# Changing a minibinder against an Activator of Hsp90 ATPase homolog 1-like protein

The target is an Activator of Hsp90 ATPase homolog 1-like protein from Bacteroidota, or possibly one domain of it.

Target sequence: MTKKNLSLSISVNASANEAIKKISQVSKWWAKKVKGKSVKLNDKFTVVFGETFVDFQITEFVPNKKVVWLVTDCNLHWINNKKEWNNTEVVFEISSVKGKTKIDFTHIGLTPAAECYEDCKIGWTEHITDSLVKFIEKGKGKPQ

Starting binder sequence: SNEVFDFLMRGVERVEERARREGADDEEFMEELEALERALERAVRADDDYLFRIARRYLKRLARRLARRIAAAQQ

Folding the sequences together gives this model.
Amino acid sequence: MTKKNLSLSISVNASANEAIKKISQVSKWWAKKVKGKSVKLNDKFTVVFGETFVDFQITEFVPNKKVVWLVTDCNLHWINNKKEWNNTEVVFEISSVKGKTKIDFTHIGLTPAAECYEDCKIGWTEHITDSLVKFIEKGKGKPQ
Amino acid sequence: SNEVFDFLMRGVERVEERARREGADDEEFMEELEALERALERAVRADDDYLFRIARRYLKRLARRLARRIAAAQQ
């Protein structure tokens, strides 16, 4: 069977412009420790969770519609395949629904075949569907 | 730490028992609980605080989801 990339969809009471600006504020909803810049095309940033780190570069940015983070290096400390996220992509796609904004999250290359899948699915689900929503709608996320 | 693992695993067991008791133990929900148990086992083996914190958040979300389902069924 074809293995599907991890995807999540949320709907928020905010404009597309505010949603994409809040996504860029990575330290407010995902990782307390962020190095670098995560705002515009070609920005490079690193998220750190203890001994785990992930290096990103923004490779696609369409105002109010799309941002893509390419994983350029990583150390997933707790698994054997510590570089498993390398060359995978985190994609946010923004669309407008009457009165609300839909955010479609996809981690391209993160499939059920991955060693980290169960843990990474848990982490993404908690941060995207709870933390990010709260940050966008109420200004207070729950970064780790 | 084994203390954090034991505490969170007891929480998983309580959610599982309640789900079975209330008839809210569908296959998808029970698979999520099993995935959480495996995540806790990896967290304790790796001694990784981040994994414990994420697992705890997931447990709380599953517990809240179960509680809402039970409340809805009682209306």

All structures and binding effects here come from computation rather than measurement.

## Arg42Asn, Arg53Thr and Arg57Ile

Together, Arg42Asn, Arg53Thr and Arg57Ile are predicted to diminish binding relative to the starting design. On binder helix 2, position 42 trades salt bridges with target Glu118 and Asp119 for a hydrogen bond to Asp119. On helix 3, positions 53 and 57 lose hydrogen bonds to target Gln144, His127 and the Lys142 backbone. Any of these losses could matter, and the starting design remains the running best.

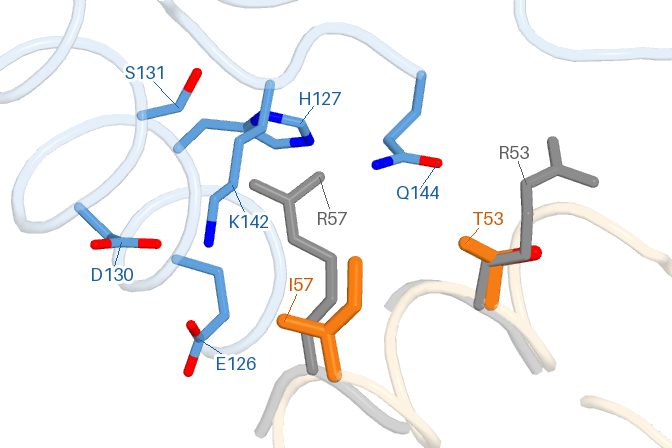
Arg57Ile and Arg53Thr near target Glu126, His127, Lys142 and Gln144, with old side chains gray, new ones orange and target residues blue. Each close-up shows one of several predicted models, with close polar atoms joined by dashes; the text goes by what most predictions agree on, which may be fewer bonds.

## Arg38Ala

Predicted binding diminishes with Arg38Ala, on helix 2. The arginine forms a salt bridge with target Glu118, whereas alanine makes no lasting contact. Binder Arg42 also loses its bridge to Glu118, suggesting that these arginines work together.

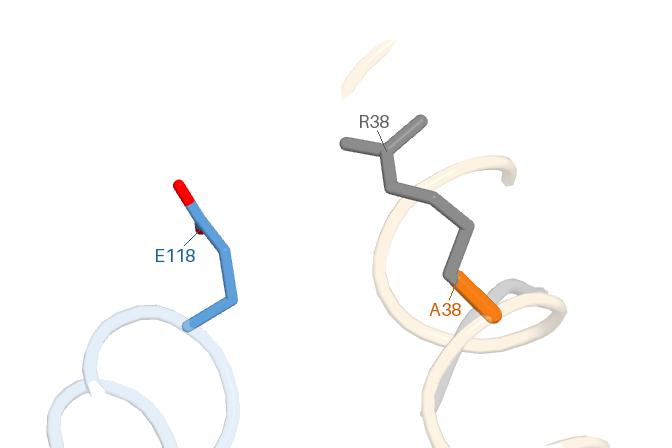
Arg38Ala beside target Glu118.

## Ala46Val

Ala46Val, further along helix 2, is predicted to diminish binding. Both side chains rest against target Trp78, but binder Ile54 loses touch with target His127 and Gln144. The bulkier valine may nudge the binder out of position.

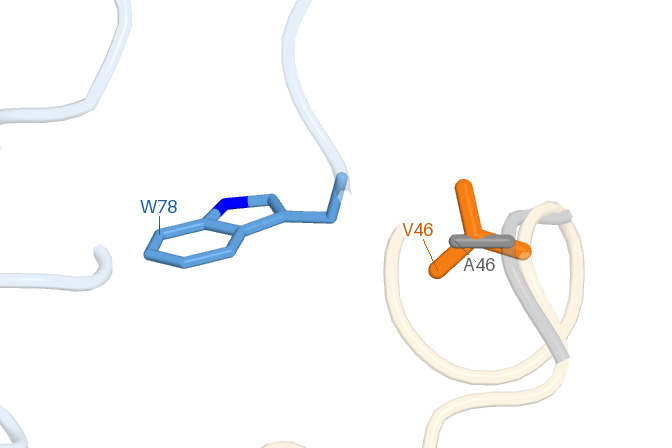
Ala46Val beside target Trp78.

## Arg38Phe

The Arg38Phe mutant is predicted to diminish binding sharply. The ring finds no stable partner, and target Glu118 loses its salt bridges to binder positions 38 and 42. Bulk apparently cannot substitute for charge.

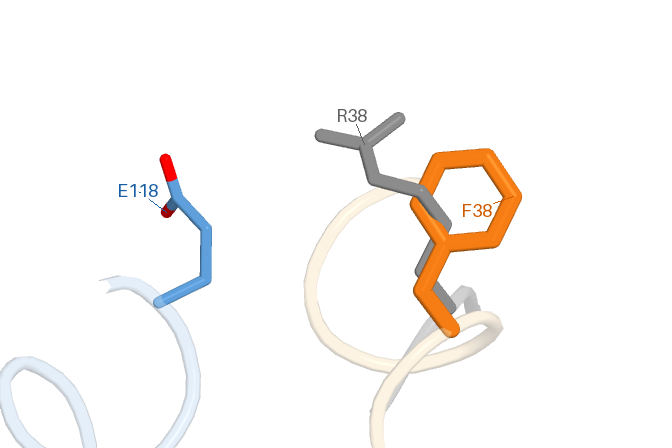
Arg38Phe with target Glu118.

## Ala35Arg, Arg57Gln and Tyr58Leu

Combining Ala35Arg, Arg57Gln and Tyr58Leu greatly diminishes predicted binding. Arg35, on helix 2, brings a positive charge near target Lys121, which may repel it. Gln57 lacks the arginine's hydrogen bonds to target His127 and Lys142, while Leu58 keeps the tyrosine's contact with target Ile122. The individual costs cannot be separated.

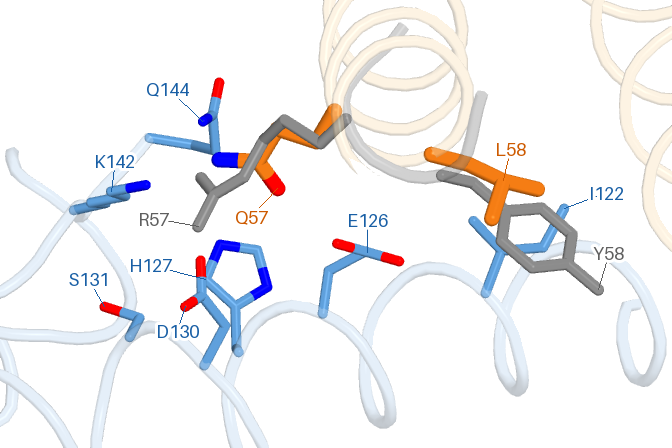
Arg57Gln and Tyr58Leu near target Ile122, Glu126, His127, Lys142 and Gln144.

## Glu37Arg

Glu37Arg, on helix 2, is predicted to boost binding and becomes the running best. Neither side chain touches the target consistently, so contacts do not explain the gain. One possibility is that a more positive helix suits the acidic patch at target Glu118 and Asp119.

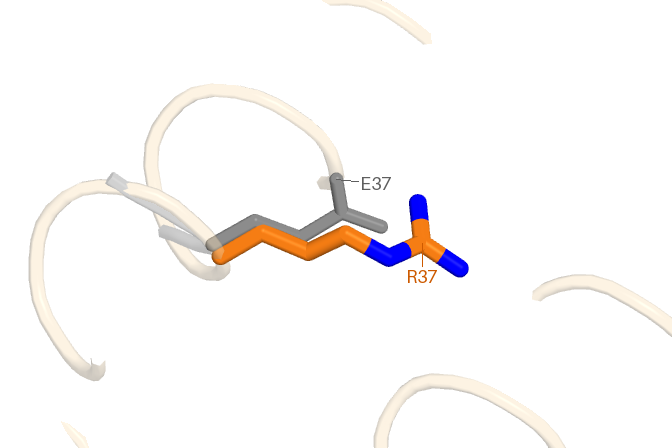
Glu37Arg, with no target residue close enough to be drawn.

## Ile54Leu

With Ile54Leu, on helix 3, predicted binding is about the same. Leucine stays against target Gly123 and exchanges contact with Ile122 for Gln144, apparently an even trade between similar hydrophobic side chains. The running best keeps isoleucine.

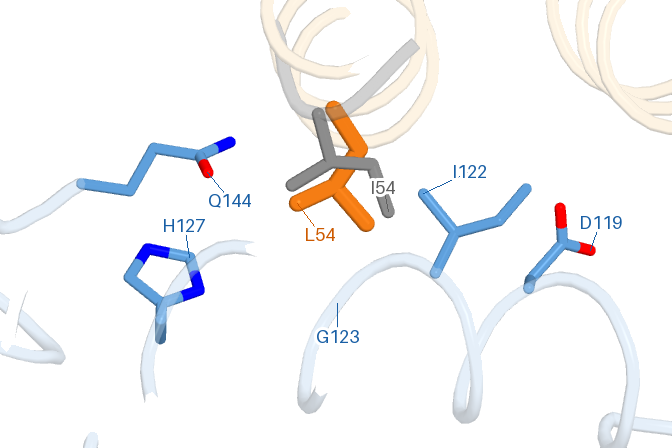
Ile54Leu among target Asp119, Ile122, Gly123, His127 and Gln144.

## Arg38Leu

Arg38Leu is predicted to diminish binding greatly. Like alanine and phenylalanine, leucine fails to engage target Glu118, and binder Arg42 loses its bridge there too. These uncharged replacements differ in shape, so the missing charge pairing is the likely common cause.

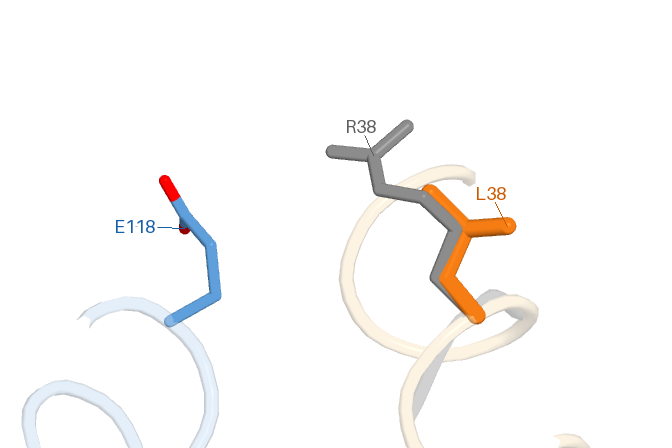
Arg38Leu next to target Glu118.

## Tyr58Phe

Tyr58Phe, on helix 3, leaves predicted binding essentially unchanged. Either ring lies against target Ile122, suggesting that the hydroxyl adds little. Tyrosine stays.

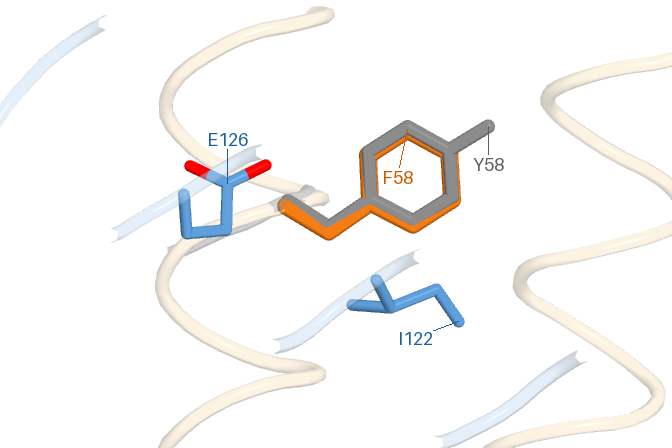
Tyr58Phe near target Ile122 and Glu126.

## Arg42Tyr, Arg53Gln and Arg57Ala

The mutant carrying Arg42Tyr, Arg53Gln and Arg57Ala is predicted to diminish binding severely. It removes arginines that pair with target Glu118 and Asp119 and touch Glu126, Lys142 and Gln144. Its placement on the target is too uncertain to say what the new side chains do.

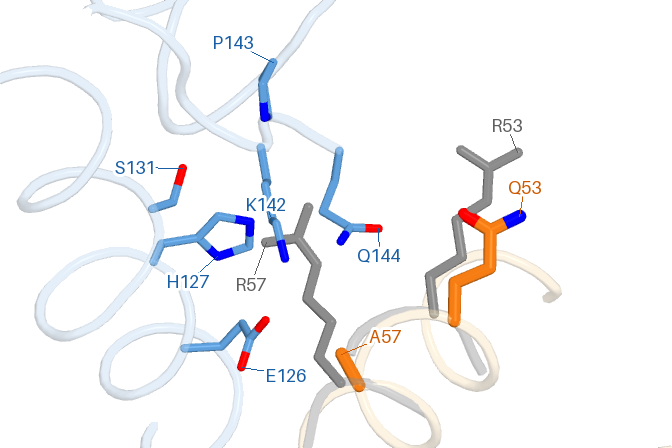
Arg57Ala and Arg53Gln with target Glu126, His127, Lys142 and Gln144.

## Phe5Glu, Ala39Phe and Arg61Tyr

Predicted binding diminishes steeply with Phe5Glu, Ala39Phe and Arg61Tyr. Position 5, on helix 1, stays off the interface. On helix 2, Phe39 presses against target Asp119 and Ile122, which alanine only grazes. On helix 3, position 61 gives up a salt bridge with target Glu126 for contact with Thr125. Binder Ile54 also parts from target Ile122 and Gly123, so the combination may disturb the overall fit.

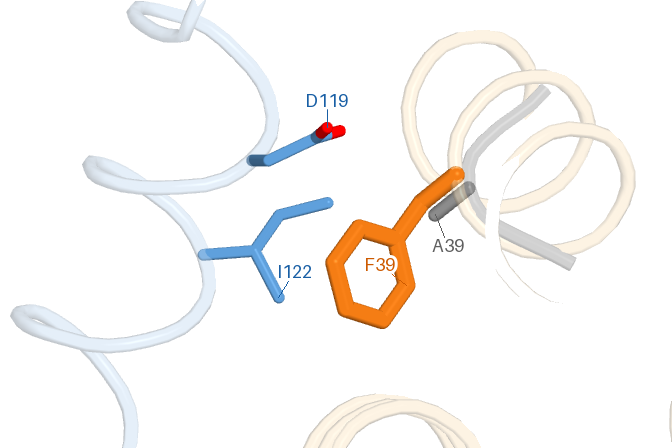
Ala39Phe beside target Asp119 and Ile122.

## Arg53Asn

A boost in binding is predicted for Arg53Asn, on helix 3. In the running best, arginine simply leans on target Gln144; asparagine keeps that contact and adds a hydrogen bond. Its short amide may be better placed for this polar partner. Asn53 joins Arg37 in the running best.

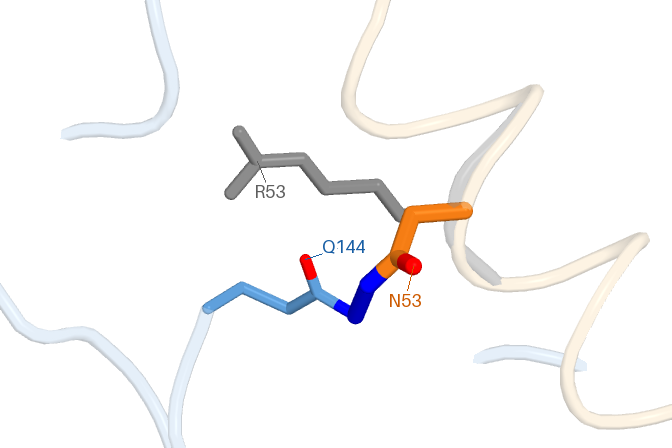
Arg53Asn beside target Gln144.

## Arg38Lys, Arg42Val and Leu51Gln

Arg38Lys, Arg42Val and Leu51Gln together are predicted to diminish binding greatly. Lys38 still touches target Glu118 and Val42 touches Asp119, but their salt bridges are gone, despite lysine's positive charge. On helix 3, position 51 keeps target Trp78 and loses Asp119. Weaker pairing with the acidic patch is a plausible cause, though no change is isolated.

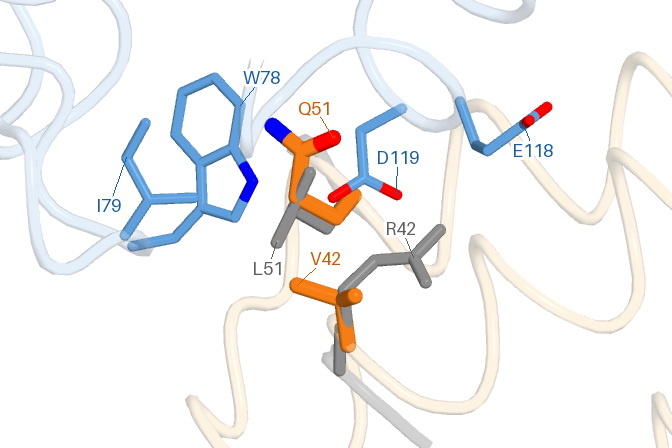
Arg42Val and Leu51Gln near target Trp78, Ile79, Glu118 and Asp119.

## Leu51Arg

Leu51Arg makes little difference to predicted binding. Leucine touches target Trp78 and Asp119; arginine keeps the tryptophan contact and hydrogen-bonds to the Asp119 backbone. Its long hydrocarbon stem may stand in for leucine, which the running best retains.

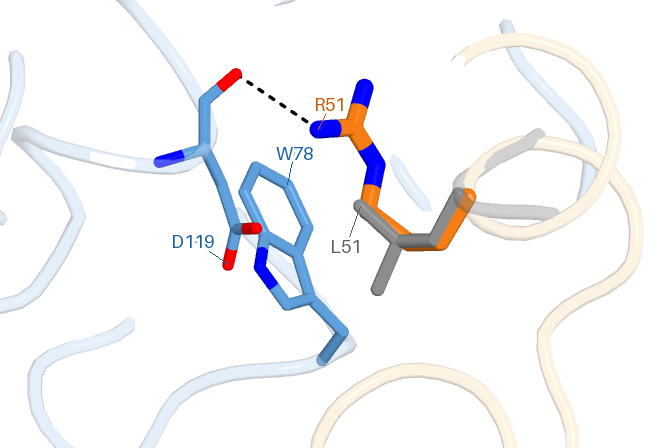
Leu51Arg with target Trp78 and Asp119.

## Arg37Glu, Ala39Leu and Asn53Arg

The combination of Arg37Glu, Ala39Leu and Asn53Arg is predicted to diminish binding. Leu39 meets target Asp119 and Ile122 more fully than alanine, Glu37 stays off the interface, and Arg53 still hydrogen-bonds to target Gln144. Both earlier gains are undone here, so the decline cannot be pinned on leucine.

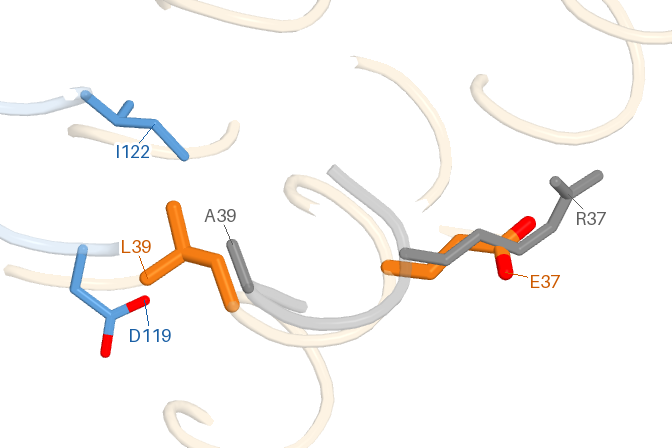
Ala39Leu and Arg37Glu, shown with target Asp119 and Ile122.

## Leu51Ile

Leu51Ile is predicted to diminish binding sharply. Isoleucine still touches target Trp78 but no longer reaches Asp119, as leucine and arginine both do. Branching next to the backbone may fit this spot poorly, even though the side chain stays hydrophobic.

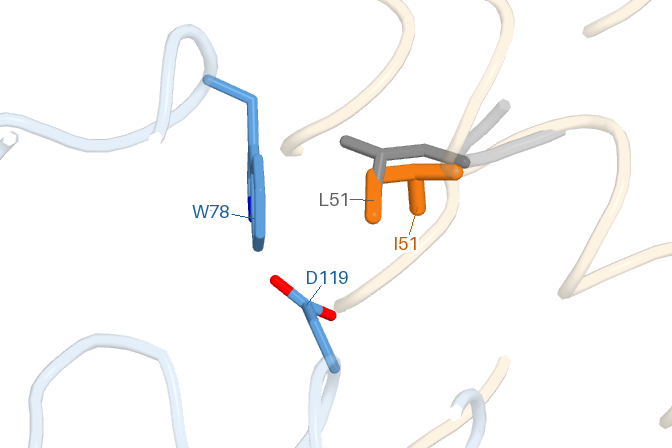
Leu51Ile beside target Trp78 and Asp119.

## Glu13Arg, Glu41Arg and Asn53Arg

With Glu13Arg, Glu41Arg and Asn53Arg, predicted binding diminishes. Positions 13, on helix 1, and 41, on helix 2, have no lasting target contact before or after, and Arg53 keeps asparagine's interactions with target Gln144. The contacts offer no explanation, but adding positive charge is evidently not always helpful.

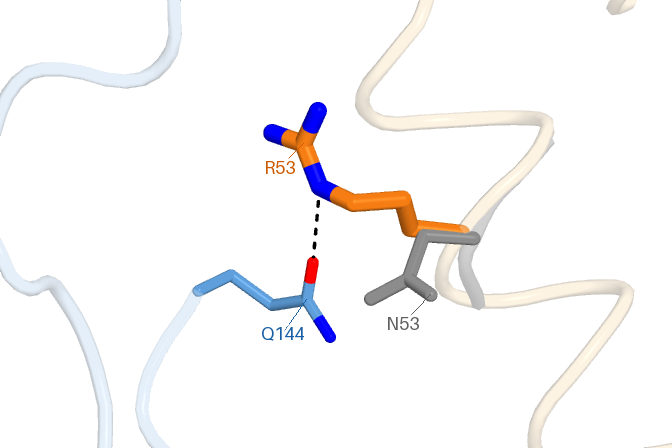
Asn53Arg next to target Gln144.

## Ala39His, Lys60Ala and Arg61Leu

Ala39His, Lys60Ala and Arg61Leu are together predicted to boost binding, and all enter the running best. His39 settles against target Asp119 and Ile122 and hydrogen-bonds to Asp119, which the alanine, phenylalanine and leucine side chains cannot do. On helix 3, position 60 remains off the interface, while position 61 loses its salt bridge and only brushes target Thr125, Glu126 and Thr129. Histidine is a tempting explanation, but it is never tested alone.

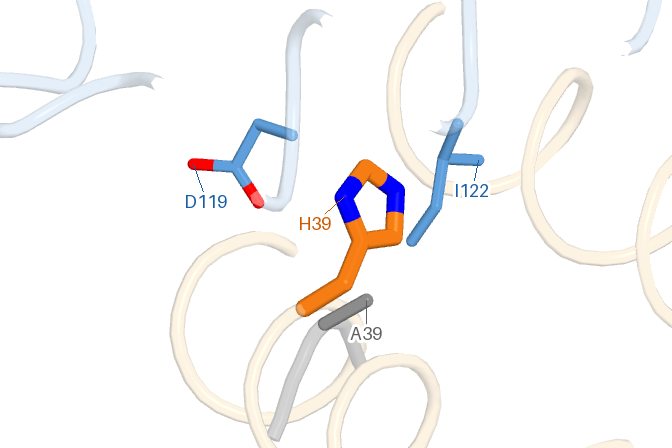
Ala39His with target Asp119 and Ile122.

## Tyr50Phe

Predicted binding holds roughly steady with Tyr50Phe, on helix 3. Both rings lie against target Phe49, Gly50 and Gln144, so the hydroxyl seems dispensable. The change is not carried forward.

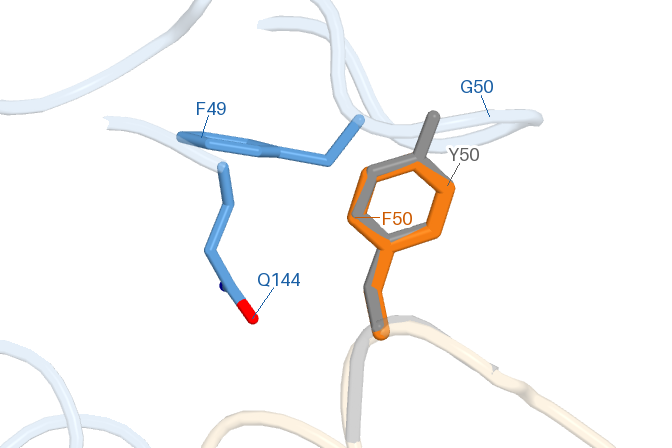
Tyr50Phe near target Phe49, Gly50 and Gln144.

## The final design

The overall best carries Glu37Arg, Ala39His, Arg53Asn, Lys60Ala and Arg61Leu. Together they are predicted to boost binding greatly over the start, and the interface is modelled with confidence.

Final binder sequence: SNEVFDFLMRGVERVEERARREGADDEEFMEELEALRRHLERAVRADDDYLFNIARRYLALLARRLARRIAAAQQ

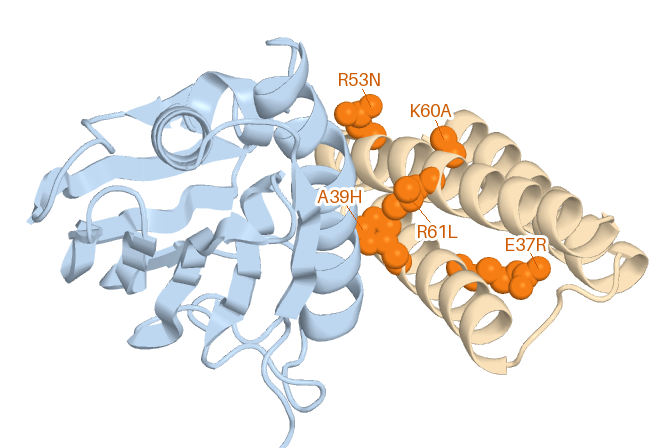
The final complex, with the target pale blue, the binder pale orange and side chains that differ from the start as orange spheres.

## What this target wants from a binder

The predictions favor arginines at binder positions 38 and 42, facing the acidic patch at target Glu118 and Asp119. Beside them, His39 offers packing and a hydrogen bond, although its support comes from a combined mutant. Arginine is preferred over glutamate at 37, even without direct contact.

Against target Trp78, they favor a small alanine at binder position 46 and leucine or arginine at 51. Along helix 3, tyrosine or phenylalanine serves at 50 and 58, and isoleucine or leucine at 54, covering target Phe49, Ile122 and Gly123. Asparagine at 53 suits target Gln144. Binder Arg57 engages target Glu126 and the Lys142 backbone, and every mutant replacing it fares worse, always alongside other changes. The final model also has salt bridges from binder Glu32 to target Lys121 and from binder Arg64 to target Asp130, neither probed by a change.

The predictions argue against uncharged residues at 38, valine at 46, isoleucine at 51, and removing several interface arginines at once.